# Minibinder swaps against a DUF4145 domain-containing protein

Target, a bacterial DUF4145 domain-containing protein: MYFDVSAVYPRTPAPAEIPEGVAEISPKFVEILNQSLAAESHNLDQIVGIGLRKALEFLIKDYCITKFAEKADDVRSQMLGACIKNFVADQNIQSCAKRAAWLGNDETHYSRAWTAHDITDLKVLIGLTQNWIANEVLTAKYLAEMPEKPPGRT

Starting minibinder, 91 residues: SRRRARERARLWARFVGLLGKVREVKELAAAGEAEEMFRKAKELFRNLEEFKEALRRAEDKDTAERVMIFADAMEQVARETVREVEERLRQ

Here is the predicted structure of the unmutated complex.
């Protein structure tokens, strides 16, 4: 039933398709991403850029908290780049997240406006990051429940 | 709760409406319609302040915090637009 709580019927793009595992880990990521897409439908690139950077932050931090629940306060208090360095070990997730975080860095845009190219690249990198996270979560869940030895018998 | 769900829906509907007003200010600035842009910007800043106050009083603090990120971004964009037009008029 849920598509998007913020952009039901105006001229907005269809809600982003988010893998269920990612939506379960980080519902805040889904919300911010959809709101960023609403801003994109109004051609407000600076707002889109700020929203996408925040979406990435929720995605990564919520992912780190699922891996290191006892360190949730540490994860929440660190800047995104430090969080990736300290808590993201998976090579694919780290590679995409690092580039996304670098592209969305506040210093990069402190004196320079977000371009459409920046927005497109950031969206691609966020998409890849969420897909790698979803793959990790689904794989771990499936293997944890699967018997190691197949049922034998004639 | 249902009351929080109604609150969230109302906040996001106001968010969408404000996006359109930010776009209008930027379009007027780009069109060289400075007097109208300033008038619309003044209205927009009033609406944004009212919206931010509603966010500060919202029961769903998590939703309000996330919406506030966008409210701050909208104000930043609108103020930058006003500054650019003012600079253009000084030259």
């Amino acid at each position: 039933m849920y598509f998007d709580v913020s952009a039901v019927y105006p001229r907005t793009p269809a809600p982003a398709e988010i893998p269920e595992g990612v939506a379960e880990i980080s519902p805040k990521f889904v919300e911010i991403l959809n709101q960023s897409l609403a801003a994109e439908s109004h051609n407000l690139d600076q707002i889109v850029g700020i929203g996408l950077r925040k979406a990435l932050e929720f995605l990564i931090k919520d992912y780190c908290i699922t891996k290191f629940a006892e360190k949730a306060d540490d994860v929440r208090s660190q800047m995104l780049g430090a969080c990736i360095k300290n808590f993201v070990a998976d090579q694919n997730i780290q590679s995409c997240a690092k580039r996304a975080a670098w592209l969305g860095n506040d210093e990069t845009h402190y004196s320079r406006a977000w371009t459409a190219h920046d927005i497109t690249d950031l969206k691609v990198l966020i998409g890849l990051t969420q897909n790698w996270i979803a793959n990790e979560v689904l794989t771990a869940k499936y293997l944890a429940e699967m018997p190691e030895k197949p049922p034998g018998r004639t | 709760s249902r009351r929080r769900a109604r609150e969230r829906a109302r906040l996001w509907a106001r968010f969408v409406g404000l996006l359109g007003k930010v776009r209008e200010v930027k379009e007027l600035a780009a069109a060289g319609e400075a007097e109208e842009m300033f008038r619309k910007a003044k209205e927009l800043f009033r609406n944004l302040e009212e919206f931010k106050e509603a966010l500060r009083r919202a029961e769903d603090k998590d939703t309000a915090e996330r919406v506030m990120i966008f409210a701050d971004a909208m104000e930043q964009v609108a103020r930058e637009t006003v500054r650019e037009v003012e600079e253009r008029l000084r030259q």

The site is a mostly helical face of the target. Binder helix 1 lies along target Gln35, Ala38, Ala39, His42 and Leu44. Helix 3 runs from target Lys28 and Glu31 across Ile32, Ile47 and Ile50. All structures and outcomes here are computed, and none has been checked by experiment.

Each mutant is made from, and compared with, the best design so far, called the parent sequence. Swapped positions always belong to the binder.

## 1. M37Q+R66T+E80Q

Met37 and Glu80 make no lasting target contact. Arg66 touches target Ile32 and Phe58 and forms a salt bridge with Glu31, but lies near the like-charged Lys28.

The mutant is predicted to bind far more tightly and becomes the parent sequence. Thr66 hydrogen-bonds to target Glu31 and Gln35, while binder Asp62 and Glu65 gain salt bridges to Lys28. Both new glutamines stay off the interface, so relief of charge repulsion at 66 is the likeliest explanation.

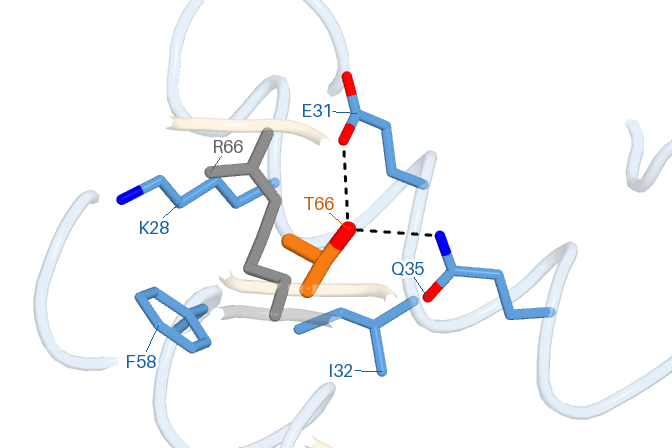
R66T near target Lys28, Glu31, Ile32 and Gln35, with the old side chain gray, the new one orange and target residues blue. These views use one predicted model apiece and draw its polar contacts as dashes; a bond that most other predictions lack is treated as absent in the text.

## 2. F15G+R23W+I69Y

Phe15 rests against target Gln35, Arg23 against His42, and Ile69 against Lys54 and Phe58.

Predicted affinity falls sharply, and the mutant has no reliable placement on the target. Losing the Phe15 ring or crowding the interface with new aromatics could be responsible.

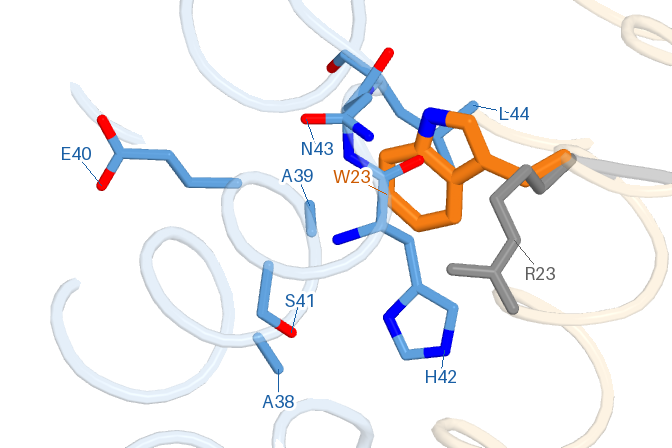
R23W, overlaid on the parent's pose, near target Ala39, His42 and Leu44.

## 3. R4L+D62I+V67T

Arg4 is off the interface, Asp62 forms a salt bridge with target Lys28, and Val67 only grazes Gln35.

The modelled interaction gains strength, and this mutant becomes the parent sequence. Ile62 keeps contact with target Lys28, which stays paired with binder Glu65, and Leu4 touches nothing on the target. Thr67 hydrogen-bonds to target Gln35, so adding a hydroxyl to a valine-sized side chain plausibly helps.

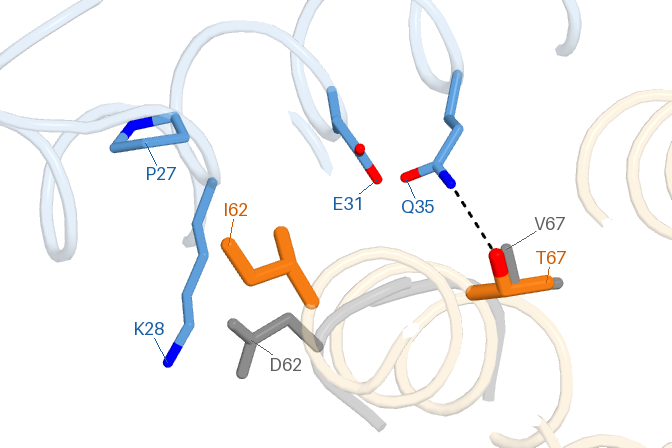
D62I+V67T near target Pro27, Lys28, Glu31 and Gln35.

## 4. V16L+L19V+T66R

Val16 brushes target His42, and Leu19 nestles among Ala38, Ala39, His42 and Leu44. Thr66 hydrogen-bonds to target Glu31 and Gln35.

Carrying these swaps, the binder is expected to attach much less firmly, and its position is uncertain. Arginine probably restores the repulsion with target Lys28, while valine may underfill the space at 19.

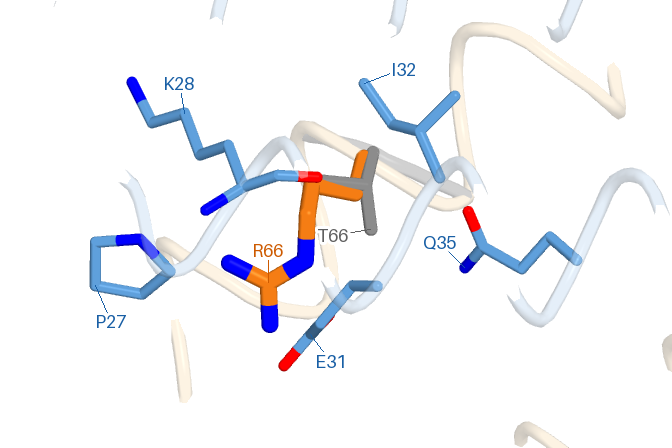
T66R, overlaid on the parent's pose, near target Lys28, Glu31 and Gln35.

## 5. F15Q+V22Y+E65Q

Phe15 contacts target Gln35, Val22 contacts Leu44, and Glu65 pairs with Lys28.

The mutant is expected to fall far short of the parent sequence. Gln15 hardly reaches target Gln35, and Gln65 offers Lys28 only a neutral hydrogen bond. Tyr22 extends to target Ile47, but binder Leu19 loses Ala38 and His42, suggesting that helix 1 is unseated.

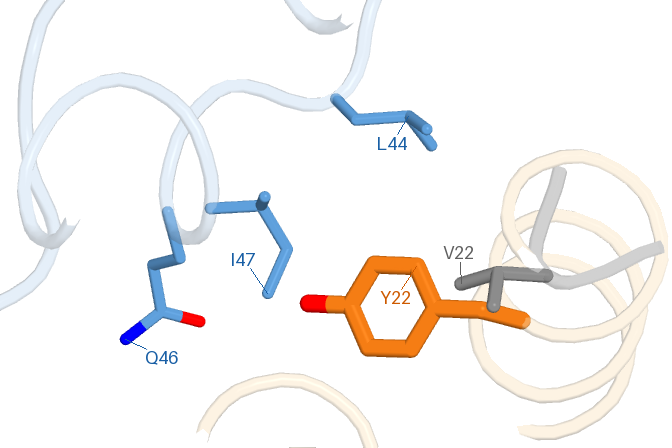
V22Y near target Leu44, Gln46 and Ile47.

## 6. E65Q+I69T+A73K

Glu65 pairs with target Lys28, Ile69 lies against Lys54 and Phe58, and Ala73 meets Ile50.

The mutant is predicted to bind more loosely. Gln65 lets go of the target, and Thr69 only skims target Ile50 and Lys54. Lys73 spreads across target Gln46, Ile47 and Ile50, but this seemingly cannot replace the lost salt bridge and hydrophobic contact.

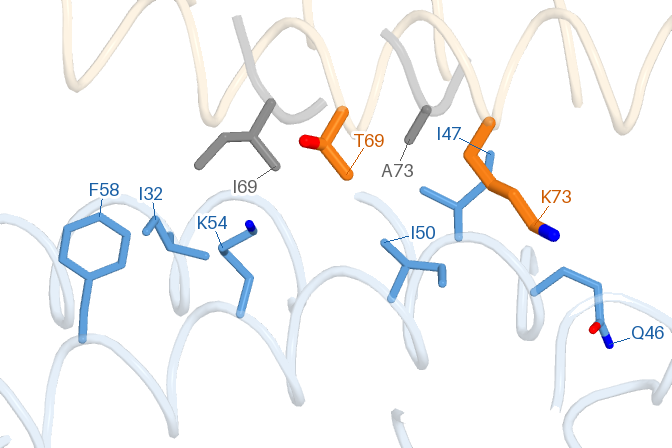
A73K+I69T near target Gln46, Ile47, Ile50, Lys54 and Phe58.

## 7. V22A+I62K+T66A

Val22 touches target Leu44, Ile62 touches Lys28, and Thr66 hydrogen-bonds to Glu31 and Gln35.

Computed affinity falls. Ala22 still reaches target Leu44, but Ala66 retains only Ile32, and Lys62 sits against Pro27 and Lys28. The missing hydroxyl and the added positive charge are both plausible costs.

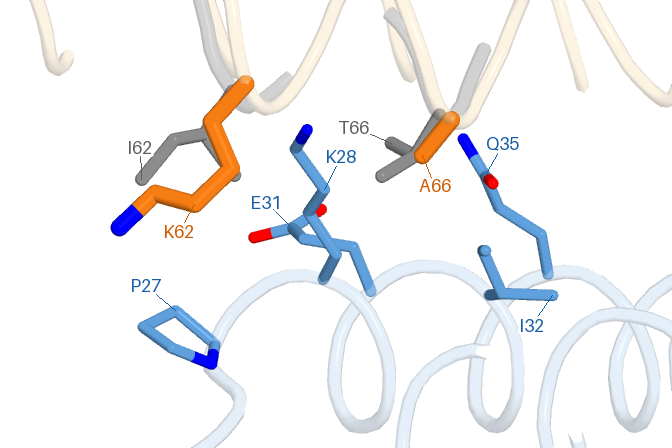
T66A+I62K near target Pro27, Lys28, Glu31, Ile32 and Gln35.

## 8. V16Q+G20L+A73L

Val16 and Gly20 lie just within reach of target His42, and Ala73 contacts Ile50.

The predicted interaction keeps about the same strength, so the parent sequence stays. Gln16 remains peripheral, Leu20 leans on target His42, and Leu73 adds Ile47. These positions seem to have room for larger side chains without rewarding them.

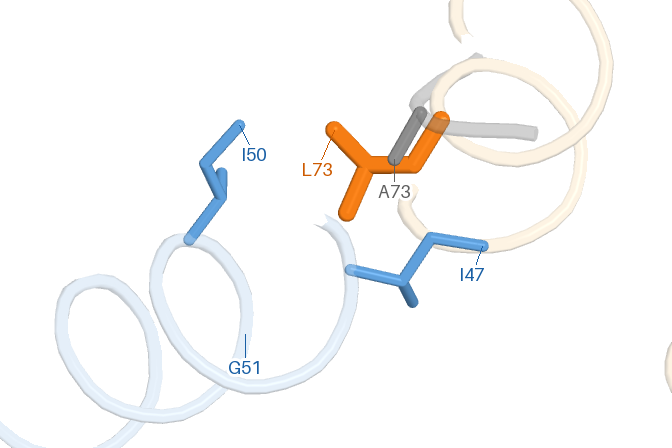
A73L near target Ile47, Ile50 and Gly51.

## 9. L19F+K26E+I62L

Leu19 sits among target Ala38, Ala39, His42 and Leu44. Lys26 also touches target Leu44, and Ile62 touches Lys28.

The binder is expected to attach about as firmly as before, and nothing is carried forward. Phe19 keeps leucine's partners, suggesting that either large hydrophobic residue fits. Glu26 draws back from target Leu44, while Leu62 adds Pro27 and Glu31.

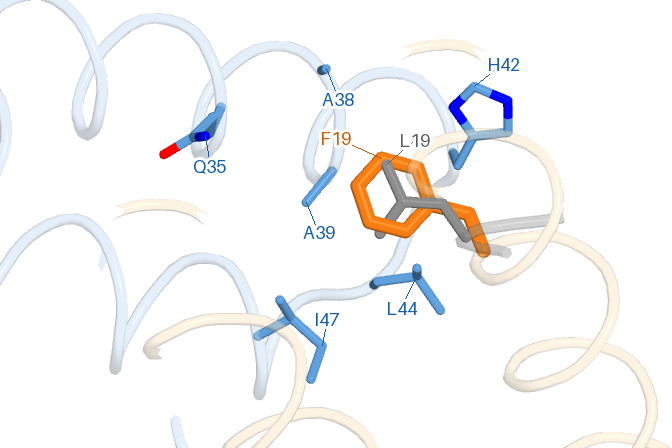
L19F near target Ala38, Ala39, His42 and Leu44.

## 10. R2L+G17E+E49R

Arg2, Gly17 and Glu49 have no steady partners on the target.

The mutant is expected to roughly equal the parent sequence, which is retained. The new residues also stay off the interface, which probably explains why their altered charges matter little.

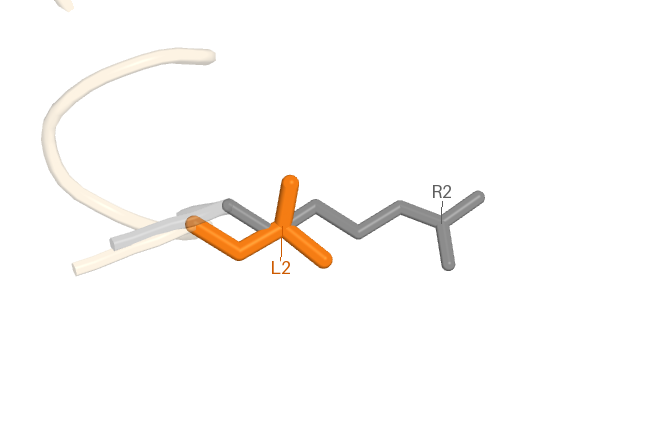
R2L, with no target residue close enough to draw.

## 11. F15N+V16I+F70D

Phe15 contacts target Gln35, and Val16 grazes His42. Phe70 is surrounded by target Ile32, Gln35, Ser36, Ile47 and Gly51.

The mutant is predicted to bind far more loosely and finds no dependable orientation. Two aromatic contacts go at once, and burying aspartate's charge between the target's isoleucines is probably costly.

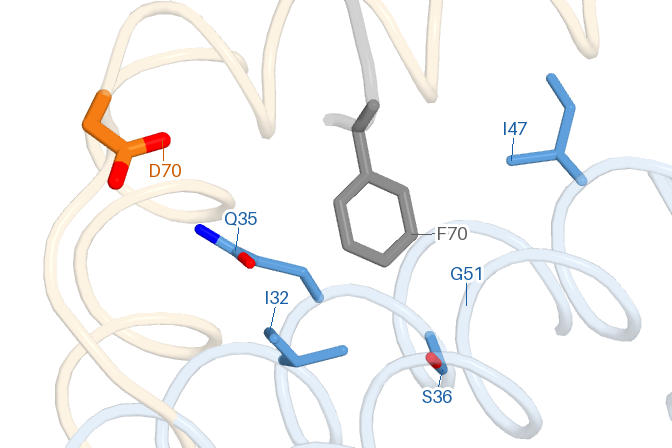
F70D, overlaid on the parent's pose, near target Ile32, Gln35, Ser36, Ile47 and Gly51.

## 12. W12M+L19A+K26R

Trp12 covers target Gln35 and Ala38, Leu19 spans Ala38, Ala39, His42 and Leu44, and Lys26 touches Leu44.

Modelled affinity drops steeply. Met12 scarcely reaches tryptophan's partners, Ala19 keeps only target Leu44, and Arg26 brushes Gln46 and Ala113. Helix 1 likely needs the bulk removed from 12, 19 or both.

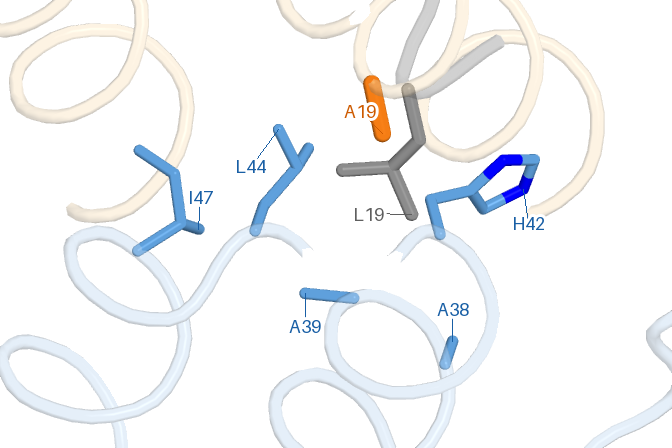
L19A near target Ala38, Ala39, His42 and Leu44.

## 13. G20L+R23L+A73V

Gly20 lies at the edge of target His42, Arg23 rests against it, and Ala73 meets Ile50.

The computed interaction loses much of its strength. Leu20 contacts target His42, Leu23 turns to Leu44, and Val73 adds Ile47. Meanwhile, binder Val22 loses target Leu44, and binder Met74 and Val77 lose Ile47. Since mutant 8 tolerates G20L, suspicion falls on losing Arg23 or on valine's rigid branch at 73.

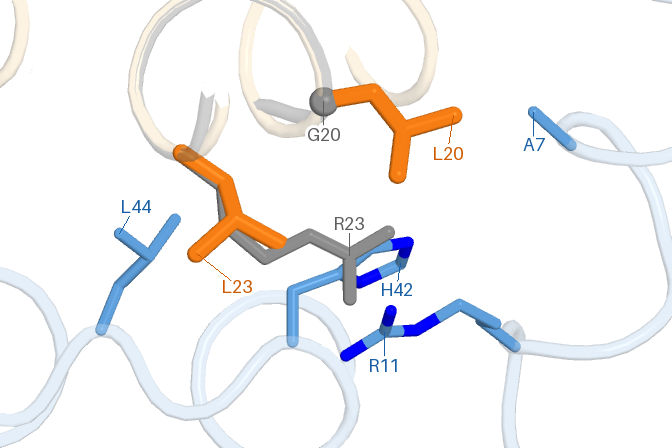
R23L+G20L, with the old binder overlaid on the new pose, near target Ala7, Arg11, His42 and Leu44.

## 14. A13P+E43R+I62T

Ala13 and Glu43 are off the interface, and Ile62 touches target Lys28.

The binder is predicted to attach with similar firmness, leaving the parent sequence in place. Thr62 keeps the contact with target Lys28, so isoleucine appears dispensable. Pro13 and Arg43 make no contact, and proline shows no evident cost despite its tendency to disrupt helices.

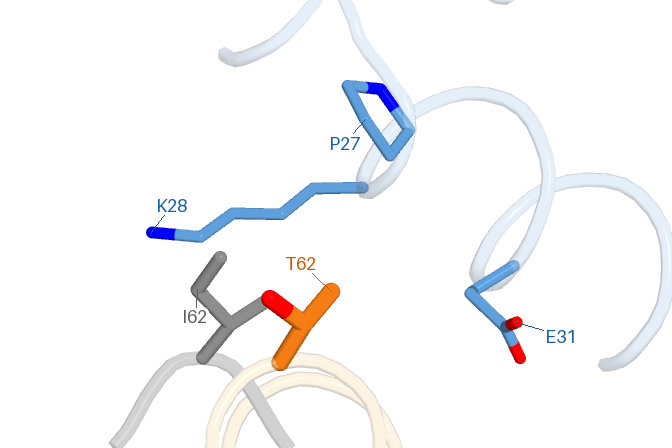
I62T near target Pro27, Lys28 and Glu31.

## 15. R23T+E65W+F70D

Arg23 contacts target His42, Glu65 pairs with Lys28, and Phe70 fills the space between Ile32 and Ile47.

The mutant is expected to bind far less well than the parent sequence, with no trustworthy binding geometry. Aspartate at 70 is again suspect, though the other swaps also remove interface side chains.

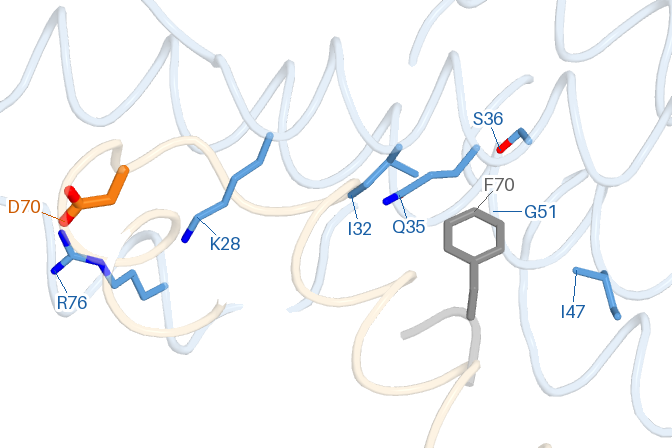
F70D, overlaid on the parent's pose, near target Ile32, Gln35, Ser36 and Ile47.

## 16. F70Y+M74D+Q76N

Phe70 and Met74 both contact target Ile47, while Gln76 skims Ile50.

The mutant is predicted to bind much more loosely, and its placement is unresolved. Aspartate would face a hydrophobic target residue and tyrosine would add a hydroxyl to an enclosed space, so either could interfere.

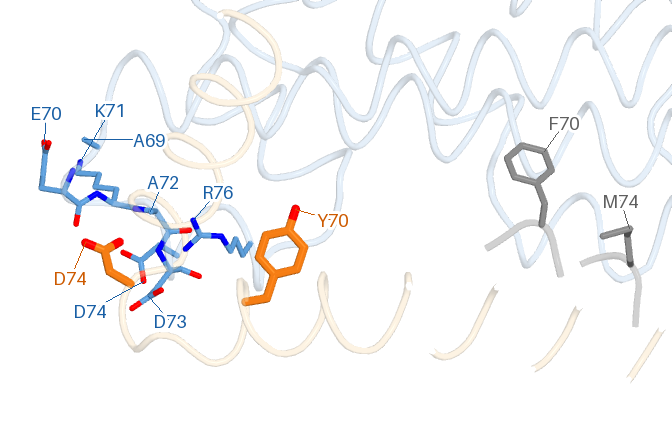
F70Y+M74D, overlaid on the parent's pose, with target Lys71, Asp73, Asp74 and Arg76 among the residues drawn.

## 17. I69V+F70Y+Q76R

Ile69 contacts target Lys54 and Phe58, Phe70 sits between Ile32 and Ile47, and Gln76 grazes Ile50.

Predicted affinity stays about level, and the parent sequence is kept. Tyr70 retains phenylalanine's contacts and hydrogen-bonds to the backbone of target Ile32 and Ser36. Val69 trades target Phe58 for Ile32, and Arg76 stays peripheral. Tyrosine's fit here points to M74D as the likelier problem in mutant 16.

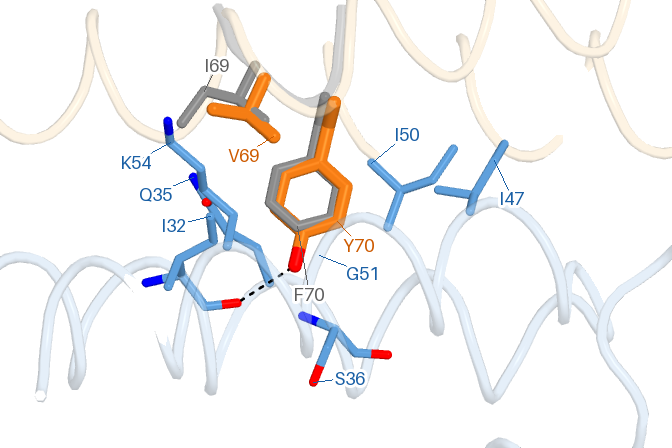
F70Y+I69V near target Ile32, Ser36, Ile47 and Lys54.

## Final design

The best design is mutant 3, which carries R4L+M37Q+D62I+R66T+V67T+E80Q. Its interface is modelled with confidence, and it is predicted to bind far better than the starting minibinder.

Final sequence: SRRLARERARLWARFVGLLGKVREVKELAAAGEAEEQFRKAKELFRNLEEFKEALRRAEDKITAETTMIFADAMEQVARQTVREVEERLRQ

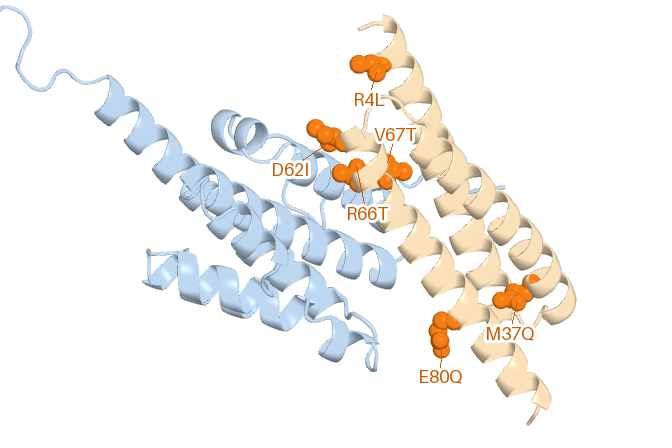
The final complex, with the target pale blue, the binder pale orange and side chains that differ from the start as orange spheres.

## What the target wants from a binder

Because swaps come in groups, individual preferences are inferences. On helix 3, the predictions favor an aromatic residue at 70, either Phe or Tyr, between target Ile32 and Ile47, flanked by hydrophobic residues at 69 and 74. Threonines at 66 and 67 supply hydrogen bonds around target Glu31 and Gln35, and Glu65 balances target Lys28. Position 62 accepts Ile, Leu or Thr, and 73 accepts Ala or Leu.

On helix 1, they favor Trp12 and Phe15 over target Gln35, Leu or Phe at 19 against target Ala38, Ala39 and Leu44, and Arg23 beside target His42.

The predictions argue against positive charge at 62 or 66, aspartate at 70 or 74, losing the negative charge at 65, and shrinking the side chains at 12, 15, 19 or 23.